# Side-chain edits in a minibinder against a universal stress protein

The binder covered a surface of helices and loops on a nucleotide-binding UspA family universal stress protein from Desulfosalsimonas propionicica. There, aromatic and aliphatic side chains lay among charged ones. The 64-residue binder met this surface with its first and third helices and adjoining loops. All structures and binding effects described here were computed, not measured.

Target sequence: MDNNILIAMDDSDGARRALSLAAEIFDKTARVLLFSVAPDYSRLCEYNSPGLTPTFQRERSAFCALENQKKALLEAALKEGRRELLDAGFDLNRIETEVHTLEKGVARDIIKTADSGFDVVVMGKRGISASSAFLLGSVSQKVLGGAKKASVFVVS

Starting binder, which served as the first lead: MSERERERARAIEAMVDVFRKHGVPVDEEELYSLSDEELDRKFKELAKRLHELMGVPMRFMIND

Computed backbone of the complex, before any changes:
Amino acid sequence: MDNNILIAMDDSDGARRALSLAAEIFDKTARVLLFSVAPDYSRLCEYNSPGLTPTFQRERSAFCALENQKKALLEAALKEGRRELLDAGFDLNRIETEVHTLEKGVARDIIKTADSGFDVVVMGKRGISASSAFLLGSVSQKVLGGAKKASVFVVS
Amino acid sequence: MSERERERARAIEAMVDVFRKHGVPVDEEELYSLSDEELDRKFKELAKRLHELMGVPMRFMIND
Repeated sequence: MDNNILIAMDDSDGARRALSLAAEIFDKTARVLLFSVAPDYSRLCEYNSPGLTPTFQRERSAFCALENQKKALLEAALKEGRRELLDAGFDLNRIETEVHTLEKGVARDIIKTADSGFDVVVMGKRGISASSAFLLGSVSQKVLGGAKKASVFVVS
Repeated sequence: MSERERERARAIEAMVDVFRKHGVPVDEEELYSLSDEELDRKFKELAKRLHELMGVPMRFMIND
């Protein structure tokens, strides 16, 4: 019986540790989706966007550049994760990656994907955010509370 | 309305849409009431908060 595993990843060290532990613990016949949620700044970054002041335009340009940079970081993290799973003996044909453009919310998009047929969601205890005073990050807390069908595996 | 006023309104609408979509609360009426300089600072504040939530490296936003 093959398990379907969703590994929710950002580009953090915690996500890498979560993936490494999953690779060690889960059966190598498992099907794995490496799943990231990317920001969507398109409304502010369309070429018809306003240039109110030079300062605003500079801040907006920097803000928009961060979308592409974040997407590139997520893509690299998934590629590294896929390579690590392959090196651990997972089947090439059973590993998929997805950089999902934010639709409803990071946690909500993870939950929706997980509930579409995954047995387990693997995620780090906290993401890359430095703002959490709580040991459990806001995304992992919401996924843990909201997932209906998948077991949630939170890795320190 | 002047083209500049329409452009400002479109910018505020885009800000509201993008920030709320990423889980950052935004008071739309407040944004319309700000001076240009205040709006610039508010945008930077909102962007910082969004990137904290999304885990975007803040070093790209804080410099200059």

## 1. Binder positions 11 and 36

Carrying p.Ala11Phe/p.Asp36His, the binder was predicted to bind worse than the current lead. In the first helix, Phe11 added target Leu44 to alanine's contact with Phe56. Loop residue 36 exchanged packing on target Thr53 for a hydrogen bond to the Gly51 backbone. However, binder Arg8, Met15 and Val18 lost target Leu52, Phe56 and Phe63, respectively, suggesting that the large ring displaced its neighbours.

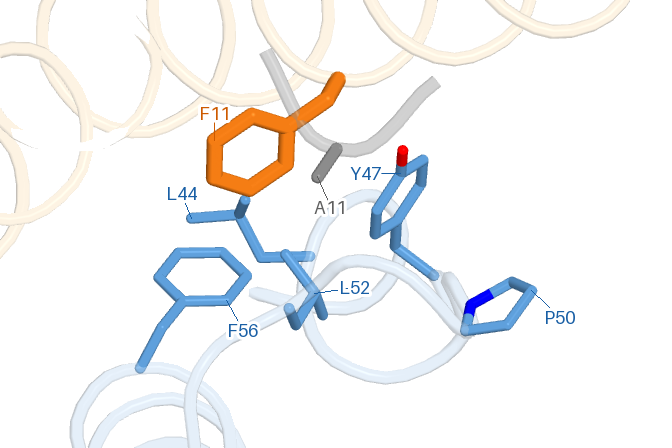
The p.Ala11Phe edit near target Leu44 and Phe56, with the old side chain gray, the new one orange and target residues blue. The close-ups each come from a single predicted structure, whose polar contacts are dashed; the text goes by what most predictions agree on, which may be fewer bonds.

## 2. Binder positions 39 and 43

For p.Leu39Trp/p.Phe43Tyr, the predicted advantage lay heavily with the current lead. In the third helix, Phe43 had rested against target Leu44, Phe56, Glu59, Arg60 and Phe63; tyrosine lost Leu44 and Arg60. Trp39 reached target Phe56, but binder Asp40 lost that contact. A hydroxyl in a largely nonpolar site, crowding by tryptophan, or both could have been responsible.

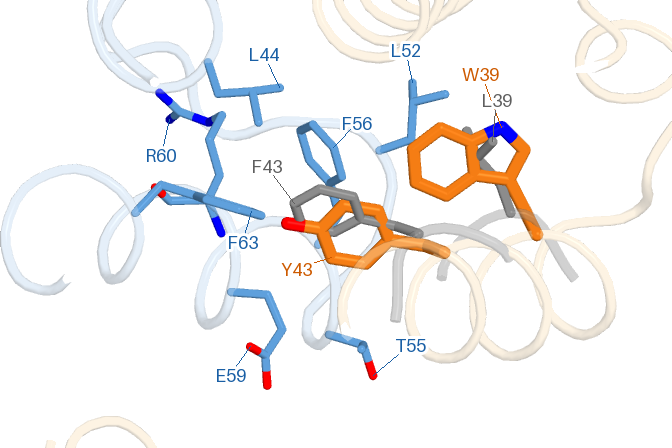
The p.Leu39Trp/p.Phe43Tyr edits near target Leu44, Phe56, Arg60 and Phe63.

## 3. Binder positions 52 and 64

The p.Glu52Thr/p.Asp64Glu variant roughly matched the current lead in predicted binding. Residue 52 lost its backbone hydrogen bond to target Ser129, and the terminal residue lost a marginal contact with target Glu59. Neither interaction appeared important, and the lead was retained.

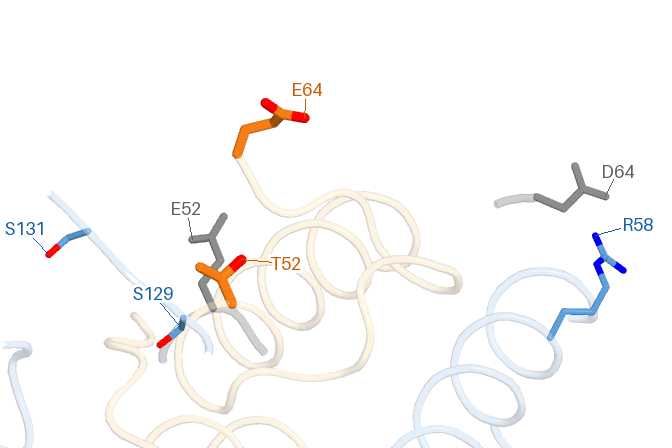
The p.Glu52Thr/p.Asp64Glu edits with target Arg58, Ser129 and Ser131.

## 4. Binder positions 11 and 64

With p.Ala11Val/p.Asp64Asn, modelled binding was far weaker than in the current lead. Val11 reached target Tyr47 and Leu52 besides Phe56, while Asn64 made no lasting contact. The binder shifted, and its Glu7, Arg8 and Val18 lost target Pro50, Leu52 and Arg43, respectively. The local gain apparently came at the expense of the rest of the helix.

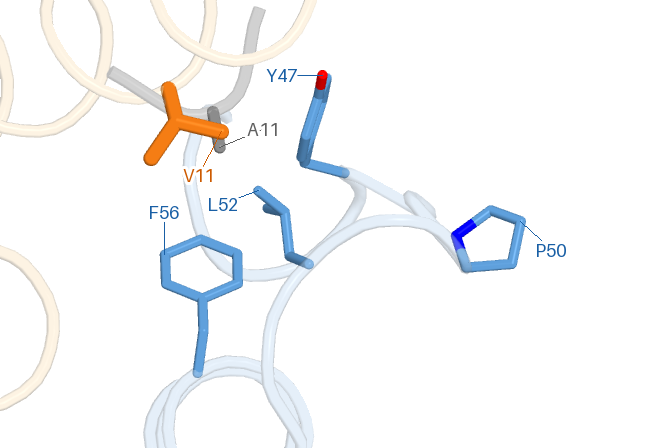
The p.Ala11Val edit among target Tyr47, Pro50, Leu52 and Phe56.

## 5. Binder positions 40 and 63

The p.Asp40Thr/p.Asn63Ser edits produced tighter predicted binding and were carried forward as the current lead. In the third helix, Thr40 gave up aspartate's hydrogen bond to target Thr53 but still packed against Thr55 and Phe56. Binder Lys44 gained a salt bridge to target Glu59. Removing a negative charge near that glutamate plausibly helped, since residue 63 had no stable contact before or after, although neither edit was tested alone.

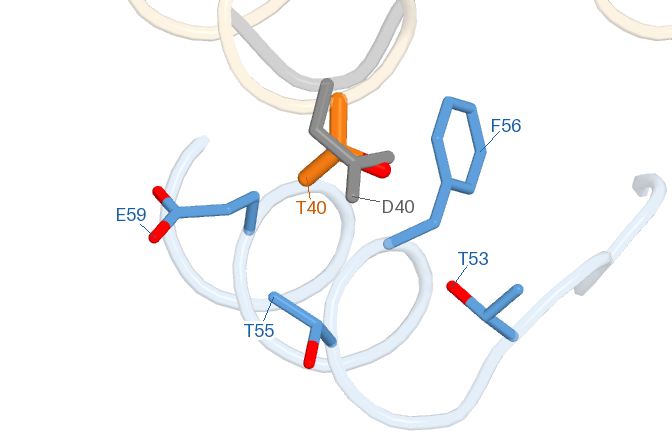
The p.Asp40Thr edit beside target Thr53, Thr55, Phe56 and Glu59.

## 6. Binder positions 21 and 56

Carrying p.Lys21His/p.Val56Met, the binder was expected to bind far worse than the current lead. In the first helix, His21 preserved lysine's hydrogen bond to the target Leu102 backbone but lost the salt bridge to Asp40 and the packing on Leu102 and Glu103. Loop residue 56 kept target Lys70 and traded Leu66 for Ile128. Shorter and usually neutral, histidine was probably a poor substitute for lysine.

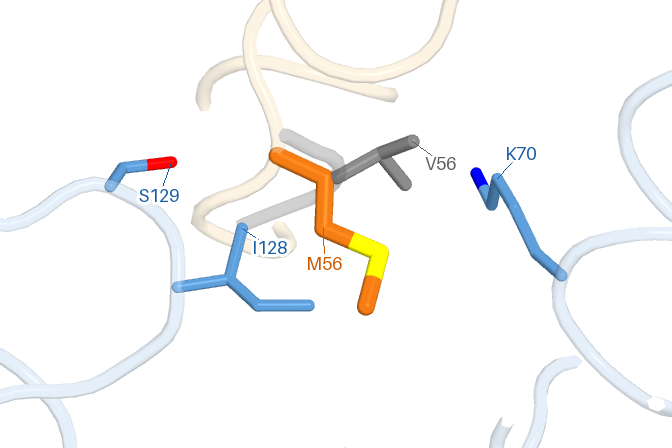
The p.Val56Met edit near target Lys70 and Ile128, with the old binder superposed on the new pose.

## 7. Binder positions 36 and 51

Between p.Asp36Thr/p.His51Val and the current lead, the prediction was a near tie, so the lead stood. Thr36 still lay against target Thr53. Val51 surrendered histidine's hydrogen bond to target Tyr41 and its packing on Phe63, and only grazed Leu66. These third-helix contacts therefore seemed dispensable.

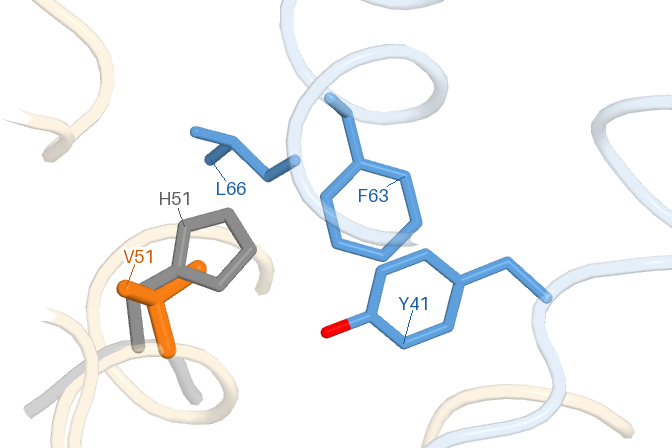
The p.His51Val edit near target Tyr41, Phe63 and Leu66.

## 8. Binder positions 21 and 43

The p.Lys21His/p.Phe43His variant fell far below the current lead in predicted binding. No reliable pose emerged, so new contacts could not be assigned. The edits removed both the lysine paired with target Asp40 and the nonpolar ring against target Phe56 and Phe63, and their effects could not be separated.

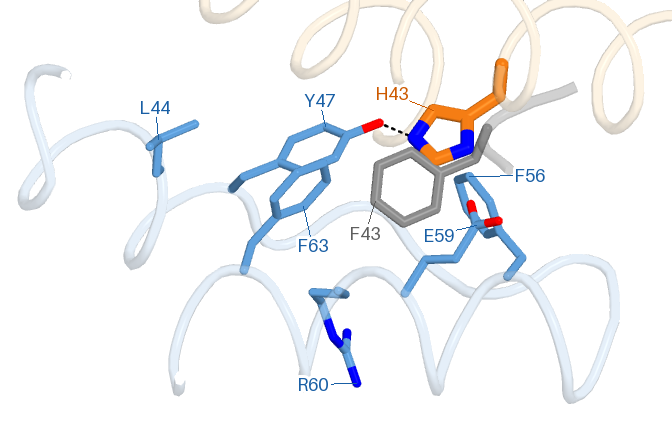
The p.Phe43His edit with target Leu44, Phe56, Arg60 and Phe63.

## 9. Binder positions 17 and 60

With p.Asp17Glu/p.Phe60Lys, modelled binding was about equivalent to that of the current lead, which remained. Glu17 preserved the packing and salt bridge with target Arg43, suggesting that either acid could serve. Lys60 abandoned phenylalanine's loop contacts with target Gln69 and Leu73 at little apparent cost.

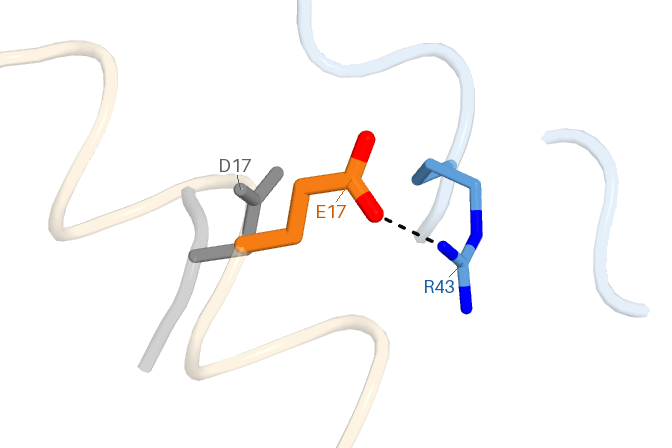
The p.Asp17Glu edit opposite target Arg43.

## 10. Binder positions 8 and 36

The p.Arg8Asn/p.Asp36Asn edits left predicted binding essentially unaltered, and the current lead stayed. The shorter Asn8 scarcely reached target Leu52, on which arginine had packed. Asn36 retained target Thr53, so that contact evidently needed no charge.

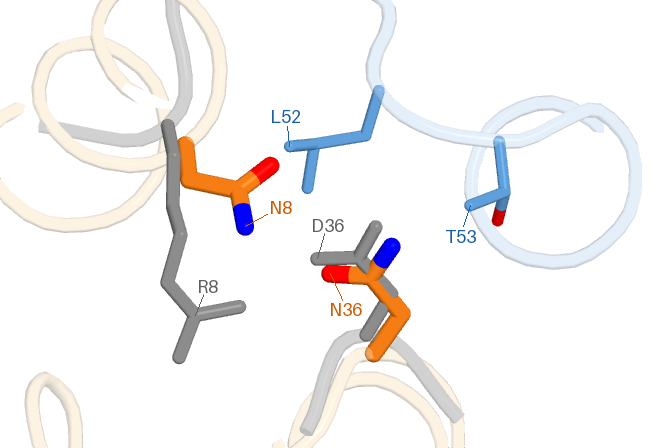
The p.Arg8Asn/p.Asp36Asn edits beside target Leu52 and Thr53.

## 11. Binder positions 11 and 54

Carrying p.Ala11Val/p.Met54Trp, the binder was predicted to bind better than the current lead and replaced it. Late in the third helix, Trp54 kept methionine's contact with target Pro39 and the backbone hydrogen bond to Lys70, while extending over Val37, Ala38, Leu102 and Val106. Val11 packed on target Tyr47, Leu52 and Phe56, whereas alanine in the lead had touched Pro50 and Leu52.

The pose shifted, and binder Glu7 and His51 lost hydrogen bonds to target Gly51 and Tyr41. Because Val11 had accompanied a large setback in trial 4, the broad indole covering a nonpolar patch was the likelier source of the gain, though the backgrounds differed.

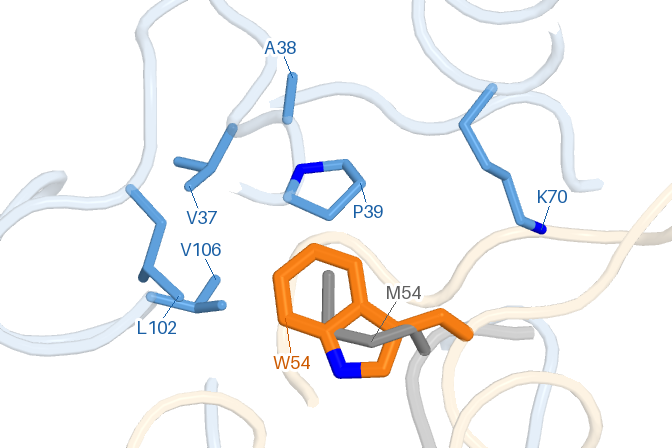
The p.Met54Trp edit among target Val37, Ala38, Pro39, Lys70, Leu102 and Val106.

## 12. Binder positions 36 and 44

For p.Asp36Leu/p.Lys44His against the current lead, neither had a clear predicted advantage, and the edits were dropped. Leu36 packed on target Thr53 as aspartate had. His44 maintained lysine's packing on target Glu59 and added a hydrogen bond, which, between probably exposed polar groups, may have offered little over bonding to water.

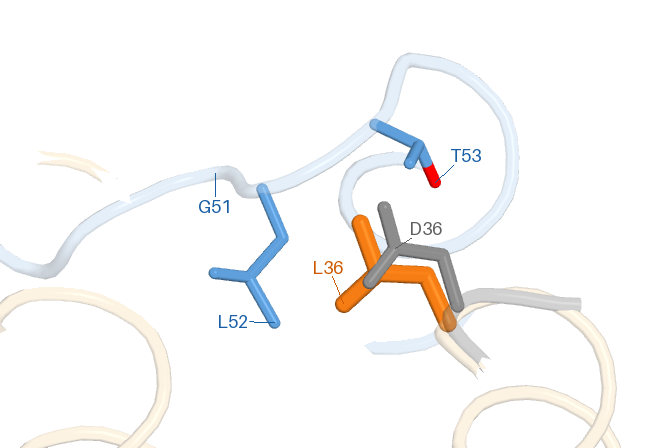
The p.Asp36Leu edit near target Gly51, Leu52 and Thr53.

## 13. Binder positions 21 and 22

The p.Lys21Glu/p.His22Trp variant was predicted to underperform the current lead by a wide margin. Trp22 reproduced histidine's contacts with target Pro39, Asp40, Tyr41 and Leu102. Glu21, however, left target Asp40, Leu102 and Glu103 for a salt bridge with Arg43. The binder moved, and its Ala14, Met15 and Val18 lost packing. Charge reversal beside acidic target residues was a plausible cause, although tryptophan's bulk could have contributed.

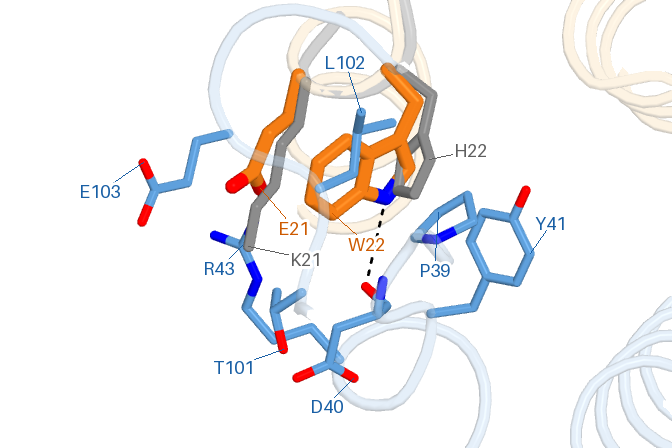
The p.Lys21Glu/p.His22Trp edits near target Asp40, Arg43, Leu102 and Glu103, with the old binder superposed on the new pose.

## 14. Binder positions 7 and 43

With p.Glu7Asp/p.Phe43Met, modelled binding was weaker than in the current lead. Asp7 lost glutamate's hydrogen bond to target Tyr47. Met43 kept target Phe56, Arg60 and Phe63 and exchanged Glu59 for Leu44, but binder Met15 and Val18 lost target Leu44 and Phe63. A flexible chain may have supported the surrounding packing less well than a rigid ring.

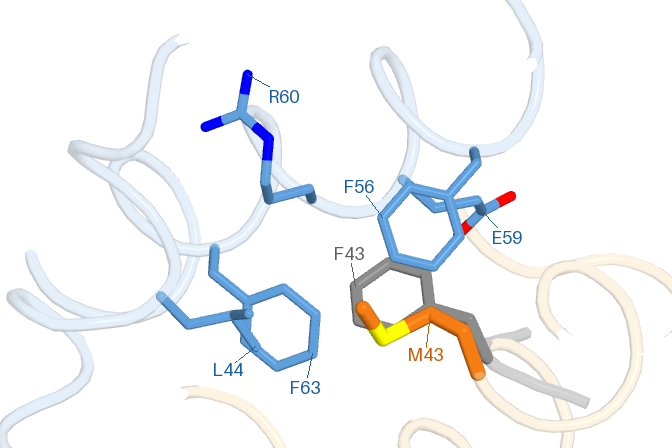
The p.Phe43Met edit among target Leu44, Phe56, Glu59, Arg60 and Phe63.

## 15. Binder positions 4 and 64

The p.Arg4Ser/p.Asp64Thr edits produced little change in predicted binding, leaving the current lead in place. Ser4 lost arginine's packing and hydrogen bond at target Gly51, and residue 64 remained unengaged. Binder His51 regained its bond to target Tyr41, possibly offsetting a small loss.

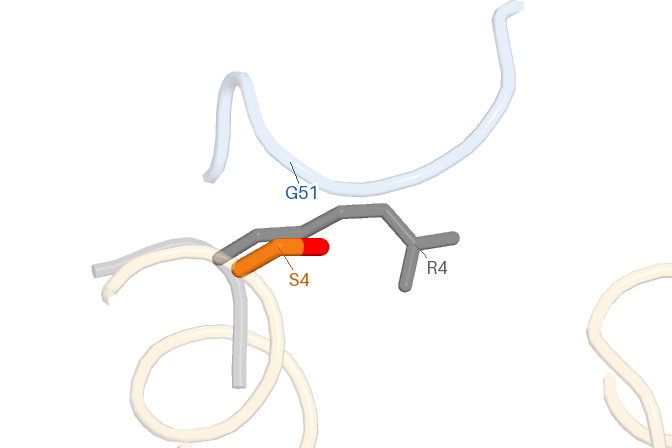
The p.Arg4Ser edit beside target Gly51.

## 16. Binder positions 7 and 64

Carrying p.Glu7Ala/p.Asp64Asn, the binder was expected to bind much like the current lead, which was kept. Ala7 could not hydrogen-bond to target Tyr47, Asn64 stayed unengaged, and binder His51 again bonded to target Tyr41. This tolerance pointed towards Met43 as the liability in trial 14 and Val11 in trial 4.

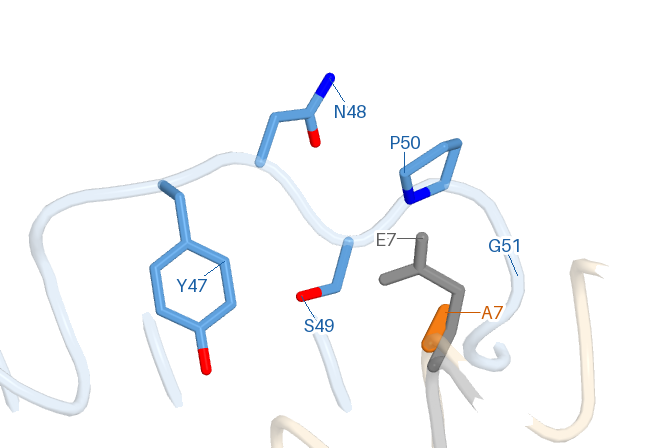
The p.Glu7Ala edit near target Tyr47, Ser49 and Pro50.

## 17. Binder positions 43 and 52

For p.Phe43Trp/p.Glu52Gly, the current lead held a large predicted advantage. Trp43 exchanged target Glu59 for Leu44, while binder Met15 lost target Leu44 and Phe56, and binder Val18 lost Phe63. Residue 52 only brushed target Ser129 in either form. The indole probably crowded the shared packing, though glycine may also have destabilized the helix.

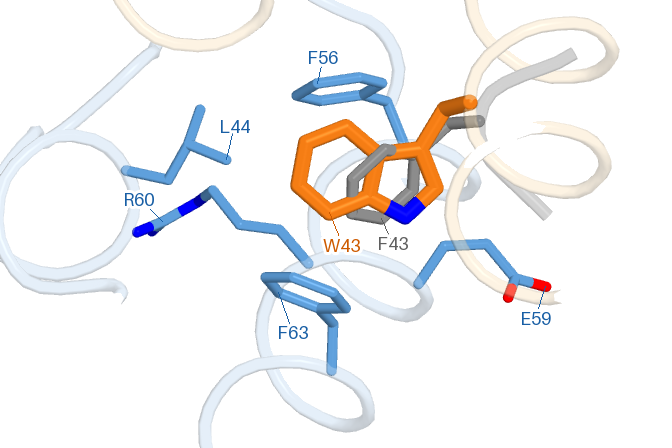
The p.Phe43Trp edit among target Leu44, Phe56, Glu59, Arg60 and Phe63.

## 18. Binder positions 56 and 59

The p.Val56Gln/p.Arg59Asn variant approximately matched the current lead in predicted binding and was not adopted. Gln56 packed on target Lys70 as valine had, residue 59 made no persistent contact, and binder Leu53 lost its backbone bond to target Ser129. The tolerance at position 56 cast further suspicion on His21 in trial 6.

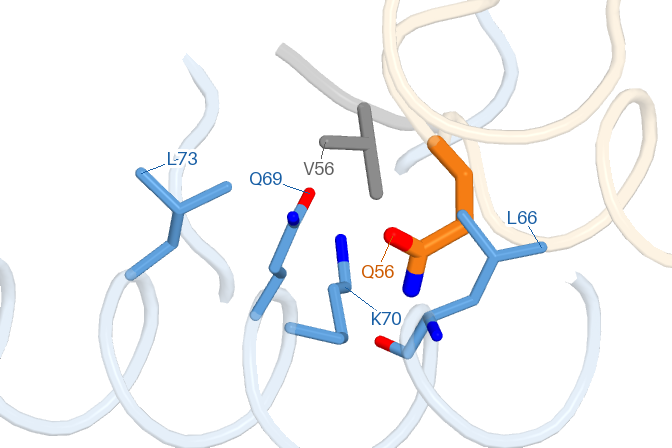
The p.Val56Gln edit near target Leu66, Lys70 and Leu73.

## 19. Binder positions 58 and 63

With p.Met58Glu/p.Ser63Glu, modelled binding was comparable to that of the current lead, which was retained. Neither loop position engaged the target consistently before or after, which probably explained why added charge mattered little.

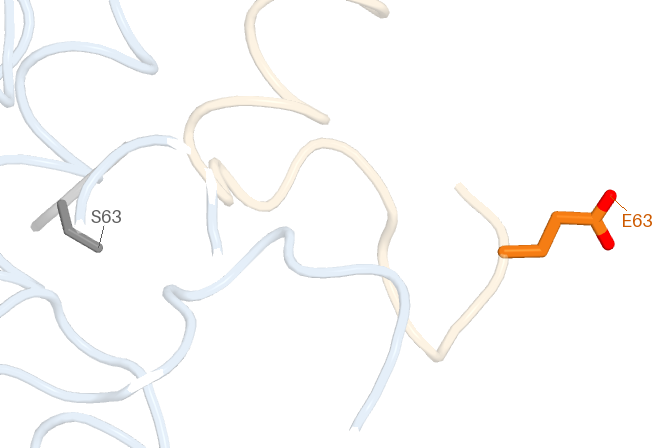
The p.Ser63Glu edit, with the old binder superposed on the new pose and no target residue close enough to be drawn.

## The final design and the target's preferences

The best design came from trial 11 and carried p.Ala11Val/p.Asp40Thr/p.Met54Trp/p.Asn63Ser. It was predicted to bind better than the starting binder, with a confidently modelled interface.

Final sequence: MSERERERARVIEAMVDVFRKHGVPVDEEELYSLSDEELTRKFKELAKRLHELWGVPMRFMISD

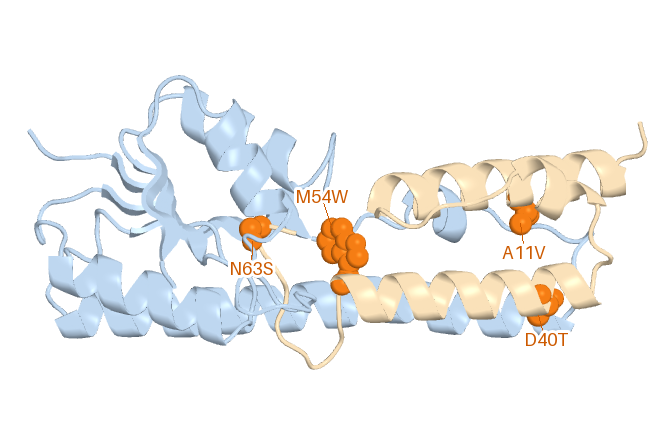
The final complex, with the target pale blue, the binder pale orange and side chains differing from the start as orange spheres.

The predictions favored a nonpolar core in which binder Met15, Val18 and Phe43 covered target Leu44, Phe56 and Phe63. Every replacement of Phe43, whether more polar, more flexible or larger, accompanied a decline, as did every loss of the contact between binder Val18 and target Phe63. They also favored tryptophan at binder position 54 over target Pro39, Leu102 and Val106, and neutral threonine at position 40 beside target Phe56. Because edits came in pairs, these assignments remained inferences.

Among polar contacts, the predictions favored lysine at binder position 21, facing target Asp40, while either acid at position 17 paired with target Arg43. Binder positions 4, 7, 8, 36 and 51 and the tail offered more freedom. The changes to avoid were loss of the positive charge at position 21, replacement of Phe43, and probably a bulky ring at position 11, where even valine was favorable only in a design that also carried Thr40 and Trp54.